Redesigning a nanobody against a bacterial SleB-domain protein

The surface this nanobody covers is a largely hydrophobic patch of helices, bordered by polar side chains and a short loop. It belongs to a bacterial cell wall hydrolase SleB domain-containing protein. All structures and binding effects described here are inferred by computation, and none has been observed experimentally.

The target sequence is: MTLLEGLLWLTLNVYHEARSEPTVGQVAVALVTLNRANERHVPIKDIVKEPYQFSWTFQKNSYIPDDPKAFLQCMKSVYIALQTNDFTQGATHYHVDGITPYWASKYTYLNQFGSHKFYK

The starting nanobody is: QVQLVESGGGVVQAGGSLRLSCAASGSTVSMFSRAWYRQAPGNVRRLVAAISPSGSSTNYEDSVRGRFTISRDNAENTVSLQMNSLKPEDTAIYYCNVINRTVLLTGGPNSWGQGTQVTVSS

Computed backbone of the complex, before any changes:
Amino acid sequence: MTLLEGLLWLTLNVYHEARSEPTVGQVAVALVTLNRANERHVPIKDIVKEPYQFSWTFQKNSYIPDDPKAFLQCMKSVYIALQTNDFTQGATHYHVDGITPYWASKYTYLNQFGSHKFYK
Amino acid sequence: QVQLVESGGGVVQAGGSLRLSCAASGSTVSMFSRAWYRQAPGNVRRLVAAISPSGSSTNYEDSVRGRFTISRDNAENTVSLQMNSLKPEDTAIYYCNVINRTVLLTGGPNSWGQGTQVTVSS
Repeated sequence: MTLLEGLLWLTLNVYHEARSEPTVGQVAVALVTLNRANERHVPIKDIVKEPYQFSWTFQKNSYIPDDPKAFLQCMKSVYIALQTNDFTQGATHYHVDGITPYWASKYTYLNQFGSHKFYK
Repeated sequence: QVQLVESGGGVVQAGGSLRLSCAASGSTVSMFSRAWYRQAPGNVRRLVAAISPSGSSTNYEDSVRGRFTISRDNAENTVSLQMNSLKPEDTAIYYCNVINRTVLLTGGPNSWGQGTQVTVSS
């Protein structure tokens, strides 16, 4: 798998999960995706495409972004994520503020970035 | 860049044990997963075992599960592979590496050390 393909998959995930989030929130989602890949010892593509991990991968007929400007912003956020310290402190889970998923009590709350709360 | 030096290989009879070690220098690697790979004659290099930064998560190739144990010492910047119940099919050059963010994007390291030869005689 090429570096460009890996960057594309990570950016697509950030786009569909966090395209309306501020940069810090987009970077945090990218870091979570990287942290999951790191814990599983698999490439990013496998984490992003894993069944039921990210709803956009099984709900869409096409993965092509429909907002190129937002996609470019997400790509910049991914580039930042590749170069920054993991300020999420190893987060592997997140959810939007205002809901409490079943799994949240099983994980340690770490911080909130943008509209998402992050856990490990 | 990170310098990686594998050691501990040798010739051993089937059923025997070896312990491989990998020292890292030149850069801190404590925040990254560490891994052992092997390349048997005429084959591609394949993942054998991996260990998360904290050491809490491990993964093994099916053929070595239960026989090999990966461990790490972050204070010494080392990763080790304890190999028990060795079989002739474990004969290979063993390589260590770091699973950094680029490796997570591409699925495999781009550069390798010399490795350490393990030969298991029947």

Residues are numbered sequentially along each chain, without an antibody numbering scheme. At the outset, the binder's CDR3 supplies most of the hydrophobic contact through Arg101, Leu104, Leu105 and Thr106. Ser33 in CDR1 hydrogen bonds to the target's Asn38 and His41, while CDR2 meets target His41 and Glu39. Each candidate is made from the best design so far, the incumbent, and compared with it.

The first candidate combines the replacements P53L in CDR2 and L104F in CDR3. Pro53 only grazes target Asn38, whereas Leu104 rests against target Leu34, Ala37 and Asn38 and shares a backbone hydrogen bond with Ile44. The candidate is predicted to bind worse, and neither change is kept. No reliable pose emerges. Losing proline could loosen CDR2, and the ring could crowd its site, but this pair cannot separate those possibilities.

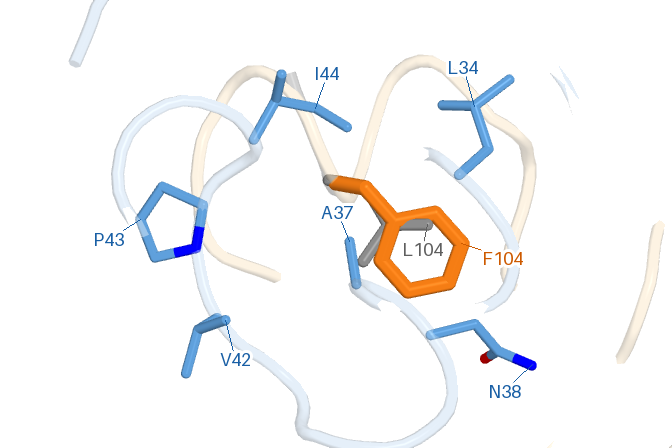
L104F beside target Leu34, Ala37, Asn38 and Ile44, with the old side chain in gray, the new one in orange and target residues in blue. Only one of the repeated predictions is pictured each time, with dashes for its possible hydrogen bonds; a bond that most other predictions lack is treated as absent in the text.

L104F appears again, now with P109S, also in CDR3. Leu104 has the contacts just described, and Pro109 has no lasting contact with the target. The calculation favors this pair, which becomes the incumbent. In a shifted pose, Phe104 lies against target Leu34 and Asn38, and Ser109 brushes Asn38 and His41. Binder Ile99 gains contact with target Gln83, and Arg101 gains packing on target Leu31 and a backbone hydrogen bond with Leu82, while Thr106 leaves target Leu3. Serine may free the loop to settle differently, though neither replacement can take sole credit. Since phenylalanine can be accommodated, suspicion for the earlier result leans toward P53L.

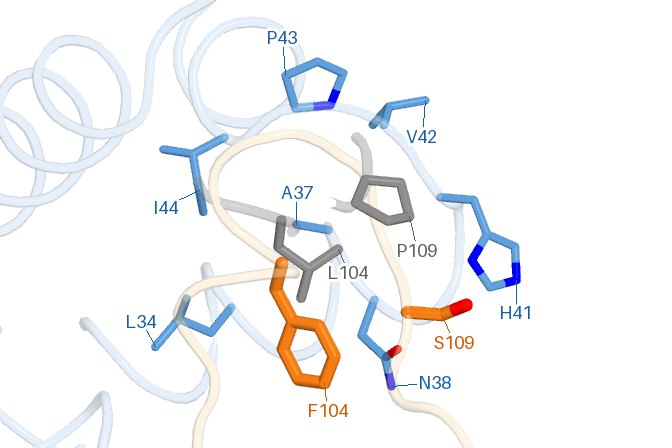
L104F and P109S with target Leu34, Ala37, Asn38 and the stretch from His41 to Ile44.

Next comes I99P, near the start of CDR3, where isoleucine lies against target Gln83, Thr84 and Asn85. This is predicted to impair binding severely and is dropped. The model cannot place the candidate with confidence. Proline shortens the side chain and restricts the backbone, which plausibly conflicts with this particular pose.

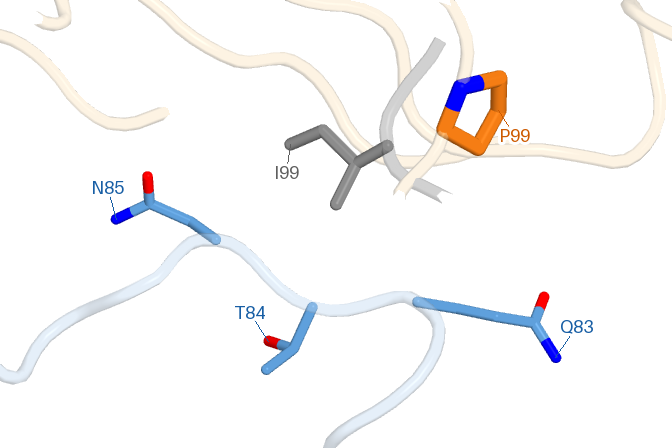
I99P overlaid on the incumbent's pose, near target Gln83, Thr84 and Asn85.

V103F enlarges a CDR3 residue that has no consistent target contact. The candidate is strongly disfavored by the calculation, so the incumbent stays. There is no dependable pose and no lost valine contact to blame. Perhaps the loop, as currently arranged, has nowhere useful to put a ring.

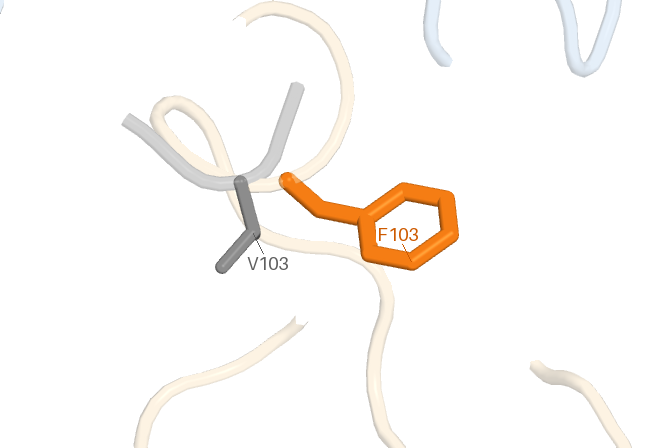
V103F, with no target residue near enough to be drawn.

G107D puts an acidic side chain on a CDR3 glycine that lightly touches target His41, Val42 and Pro43. Binding is predicted to be much worse, and the change is discarded. With no trustworthy pose, the reason is a guess: aspartate may crowd the target loop, or the binder may need glycine's backbone freedom here.

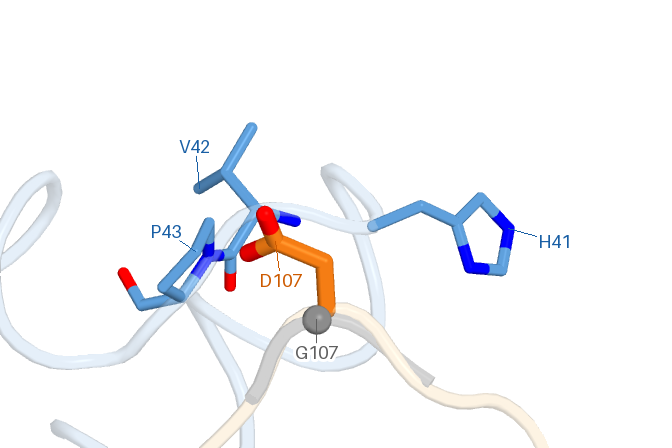
G107D overlaid on the incumbent's pose, next to target His41, Val42 and Pro43.

The following candidate makes I99P and V103F together. As before, Ile99 touches target Gln83, Thr84 and Asn85, and Val103 has no regular partner. The combination is predicted to improve binding and takes over as the incumbent. The pose moves again, bringing Pro99 onto target His41 and Phe103 onto His41 and Val42. In CDR1, Met31 and Ser33 pick up hydrogen bonds to target Asn38. In exchange, Arg101 gives up target Leu31 and its backbone-to-backbone bond with Leu82, and Leu105 loses target Leu10.

Each of these replacements is strongly disfavored alone, so the gain belongs to the pair. A reasonable reading is that proline reshapes CDR3 so the ring can reach the target loop, while the ring makes that shape worthwhile.

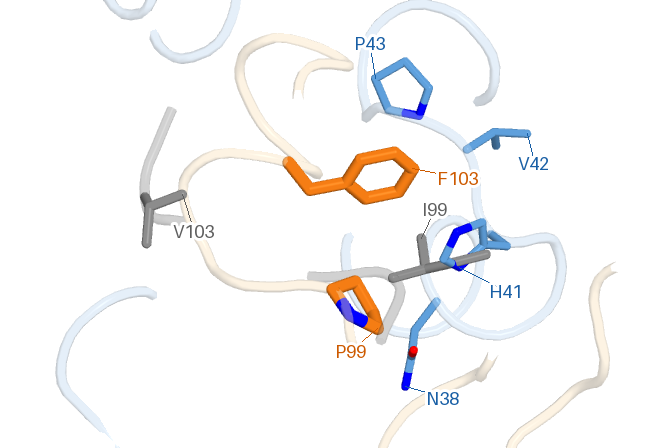
I99P and V103F near target Asn38, His41, Val42 and Pro43, with the earlier binder laid onto the candidate's pose.

A35Q changes a small CDR1 residue that sits against target His41. The calculation disfavors it heavily, and alanine stays. No credible complex is obtained. Binder residues already surround that histidine, so there is probably too little room for a long, polar glutamine.

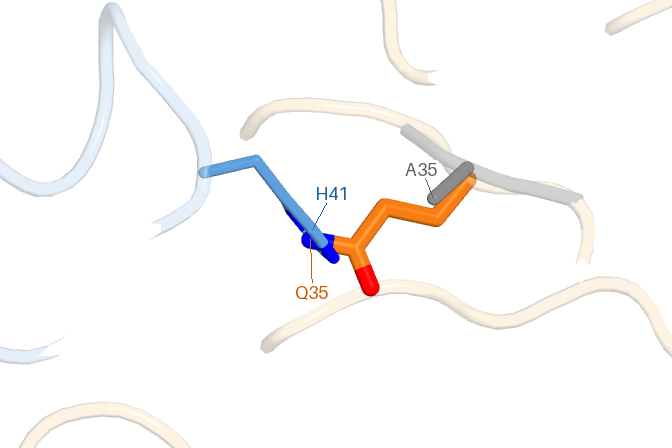
A35Q overlaid on the incumbent's pose, beside target His41.

Another candidate pairs F32H in CDR1 with T106P in CDR3. Phe32 makes only glancing contact with target Asn38, and Thr106 is by now back against target Leu3. The pair is predicted to bind far worse and is set aside. Its placement is uncertain. Histidine makes position 32 more polar and proline constrains the backbone beside the binder's Leu105, so either could be responsible.

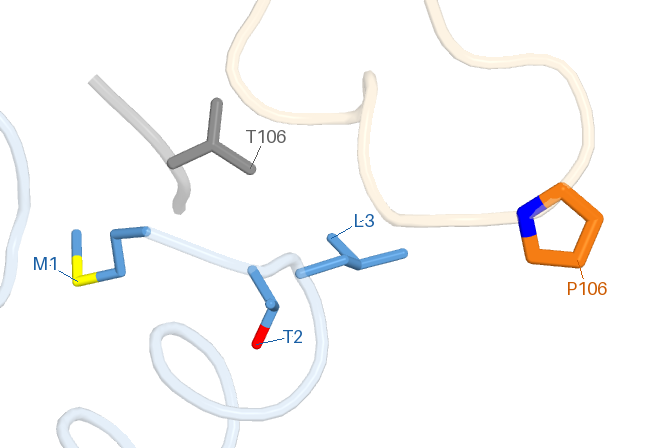
T106P overlaid on the incumbent's pose, near target Met1, Thr2 and Leu3.

L105P replaces the CDR3 leucine that covers Leu3, Gly6 and Leu7 on the target's first helix. Predicted binding falls sharply, and the incumbent is unchanged. The candidate has no well-defined pose. Leucine suits this greasy surface, especially where glycine leaves room to approach the helix, and proline probably lacks the reach while also bending the loop.

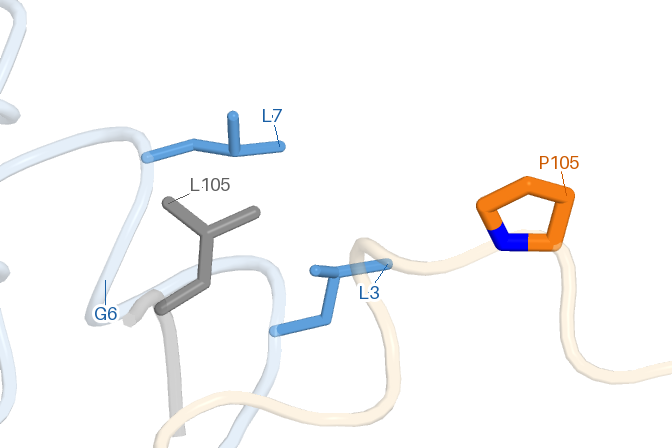
L105P overlaid on the incumbent's pose, facing target Leu3, Gly6 and Leu7.

F32L and F104L then turn two binder phenylalanines into leucines. Phe32 skims target Asn38, while Phe104 now contacts target Leu34, Ala37 and Asn38 and has the backbone hydrogen bond with Ile44. This candidate is strongly disfavored by the calculation and is not retained. No convincing pose is found. Position 104 looks like the obvious cause because it touches more of the target, but a double replacement cannot establish that.

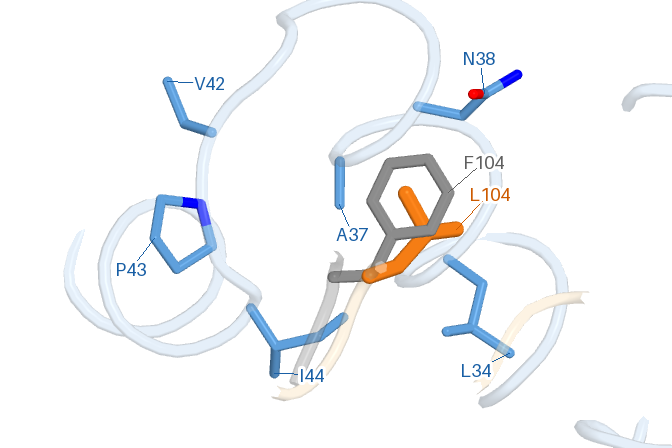
F104L with target Leu34, Ala37, Asn38 and Ile44.

P99N exchanges the CDR3 proline resting on target His41 for a more flexible, polar residue. It is predicted to impair binding greatly, so proline remains. The model settles on no clear pose. This fits the idea that, with Phe103 present, the loop depends on proline's constraint or its compact nonpolar ring.

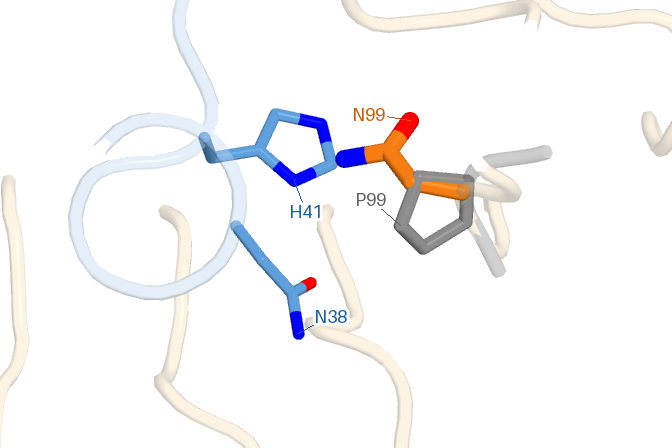
P99N near target Asn38 and His41.

F104L is then made on its own, removing the ring that meets target Leu34, Ala37 and Asn38 while its backbone bonds to Ile44. Predicted binding is essentially unchanged, and the incumbent keeps Phe104. Leucine preserves all those contacts. Elsewhere, binder Tyr37 trades its hydrogen bond to target His41 for packing, Asn97 also meets that histidine, and Leu105 loses target Gly6. Either hydrophobic side chain apparently serves at 104, so the loss in the double leucine candidate more likely comes from F32L or from the combination.

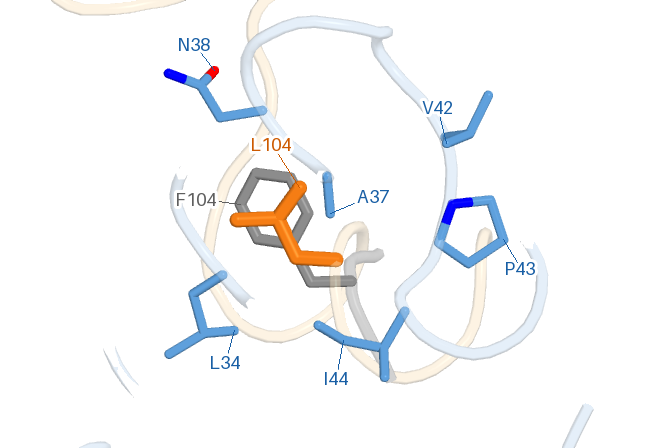
F104L among target Leu34, Ala37, Asn38 and Ile44.

S33N alters the CDR1 serine that hydrogen bonds to target Asn38 through both backbone and side chain, and also bonds to and lies against His41. The candidate is predicted to bind much worse and is rejected. It yields no reliable pose. Asparagine can form hydrogen bonds too, but its longer amide probably cannot reproduce the close geometry of serine's hydroxyl.

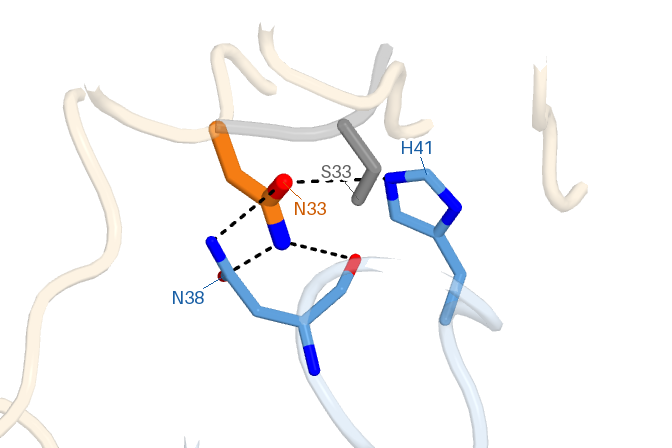
S33N beside target Asn38 and His41.

F32M returns to the CDR1 phenylalanine that just reaches target Asn38. This replacement is favored by the calculation and enters the incumbent. Methionine makes the same marginal contact, so the interface does not explain the gain. Its flexible, unbranched chain might support CDR1 in a way leucine or histidine would not, although those were only tried alongside other changes.

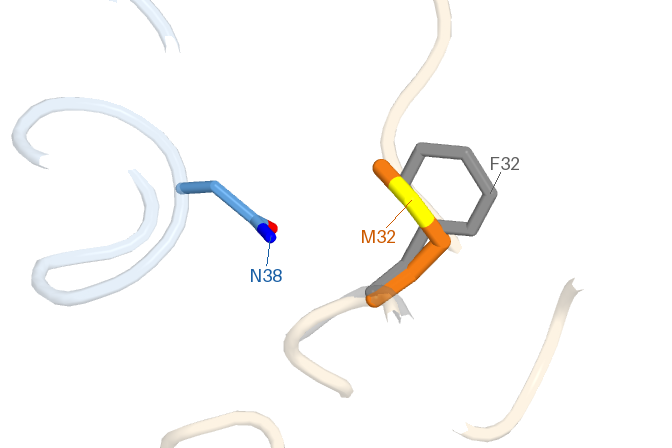
F32M near target Asn38.

G108E adds an acidic side chain to a CDR3 position without a persistent target contact. The candidate is predicted to bind better and becomes the incumbent. Glutamate finds no steady partner either, but binder Leu105 now also packs against target Leu82. The effect is likely indirect, perhaps through a less flexible loop, and nothing points to a salt bridge with the target.

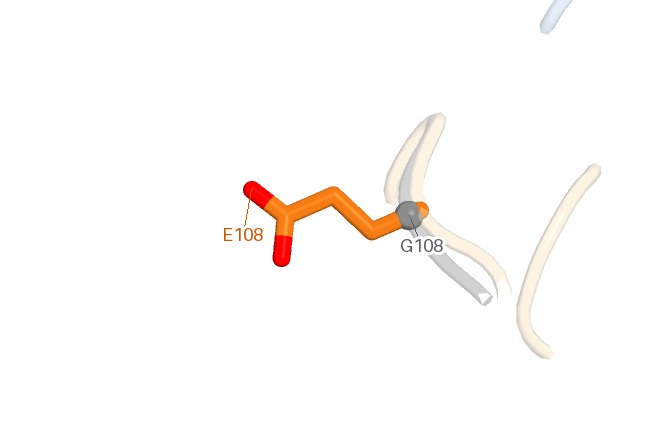
G108E, with no target residue within drawing range.

S33G and F103T trim two binder side chains. Ser33 bonds to target Asn38 and His41, and Phe103 covers His41 and Val42. The calculation strongly disfavors the pair, and both original residues stay. No pose can be trusted. Losing the hydroxyl and the ring would plausibly weaken the hold around the target histidine, though their separate shares are unknown.

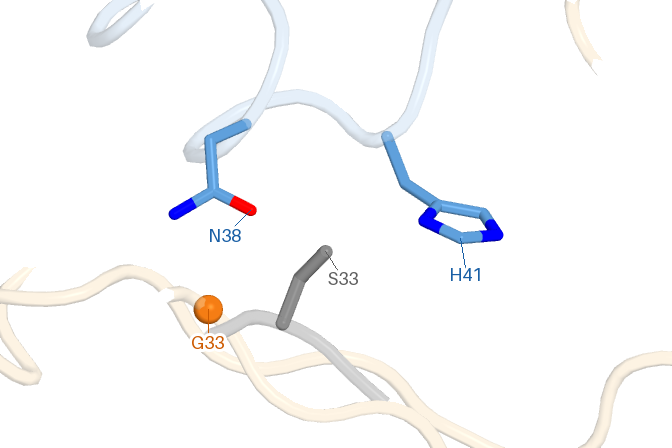
S33G next to target Asn38 and His41.

The best design overall carries F32M, I99P, V103F, L104F, G108E and P109S. It is predicted to bind far better than the starting nanobody, with a confidently modelled interface.

Its sequence is: QVQLVESGGGVVQAGGSLRLSCAASGSTVSMMSRAWYRQAPGNVRRLVAAISPSGSSTNYEDSVRGRFTISRDNAENTVSLQMNSLKPEDTAIYYCNVPNRTFFLTGESNSWGQGTQVTVSS

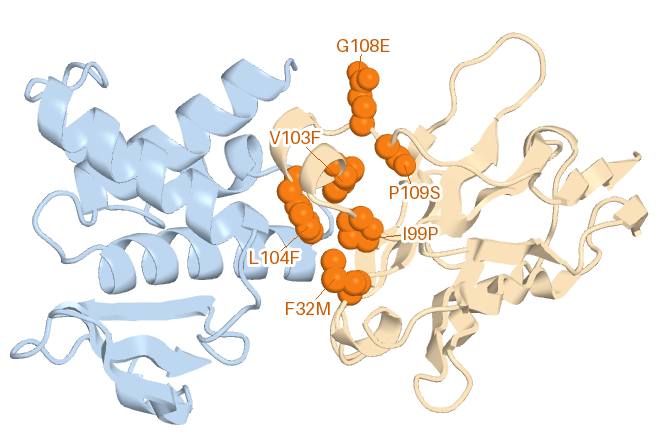
The whole final complex, with the target in pale blue, the binder in pale orange and side chains that differ from the start as orange spheres.

For this target, the predictions favor a close fit around Asn38 and His41. Binder Ser33 supplies a small hydroxyl that reaches both, supported by the Met31 backbone at Asn38 and by Tyr37 at His41. Small nonpolar residues, Ala35, Ala50 and Pro99, line the histidine, and Phe103 covers it together with target Val42. Pro99 and Phe103 are favored as a pair.

On the target's helices, the predictions favor hydrophobic side chains: phenylalanine or leucine at binder position 104 against Leu34 and Ala37, with its backbone bonded to Ile44, and leucine at 105 against Leu3, Gly6, Leu7 and Leu82. Binder Arg101 and Thr106 add contact with target Leu82 and Leu3 respectively. Met32 and Glu108 are favored despite touching little or nothing. The calculations argue against longer amide side chains at binder positions 33 and 35, asparagine at 99, proline at 105, aspartate at 107, and introducing either Pro99 or Phe103 without the other.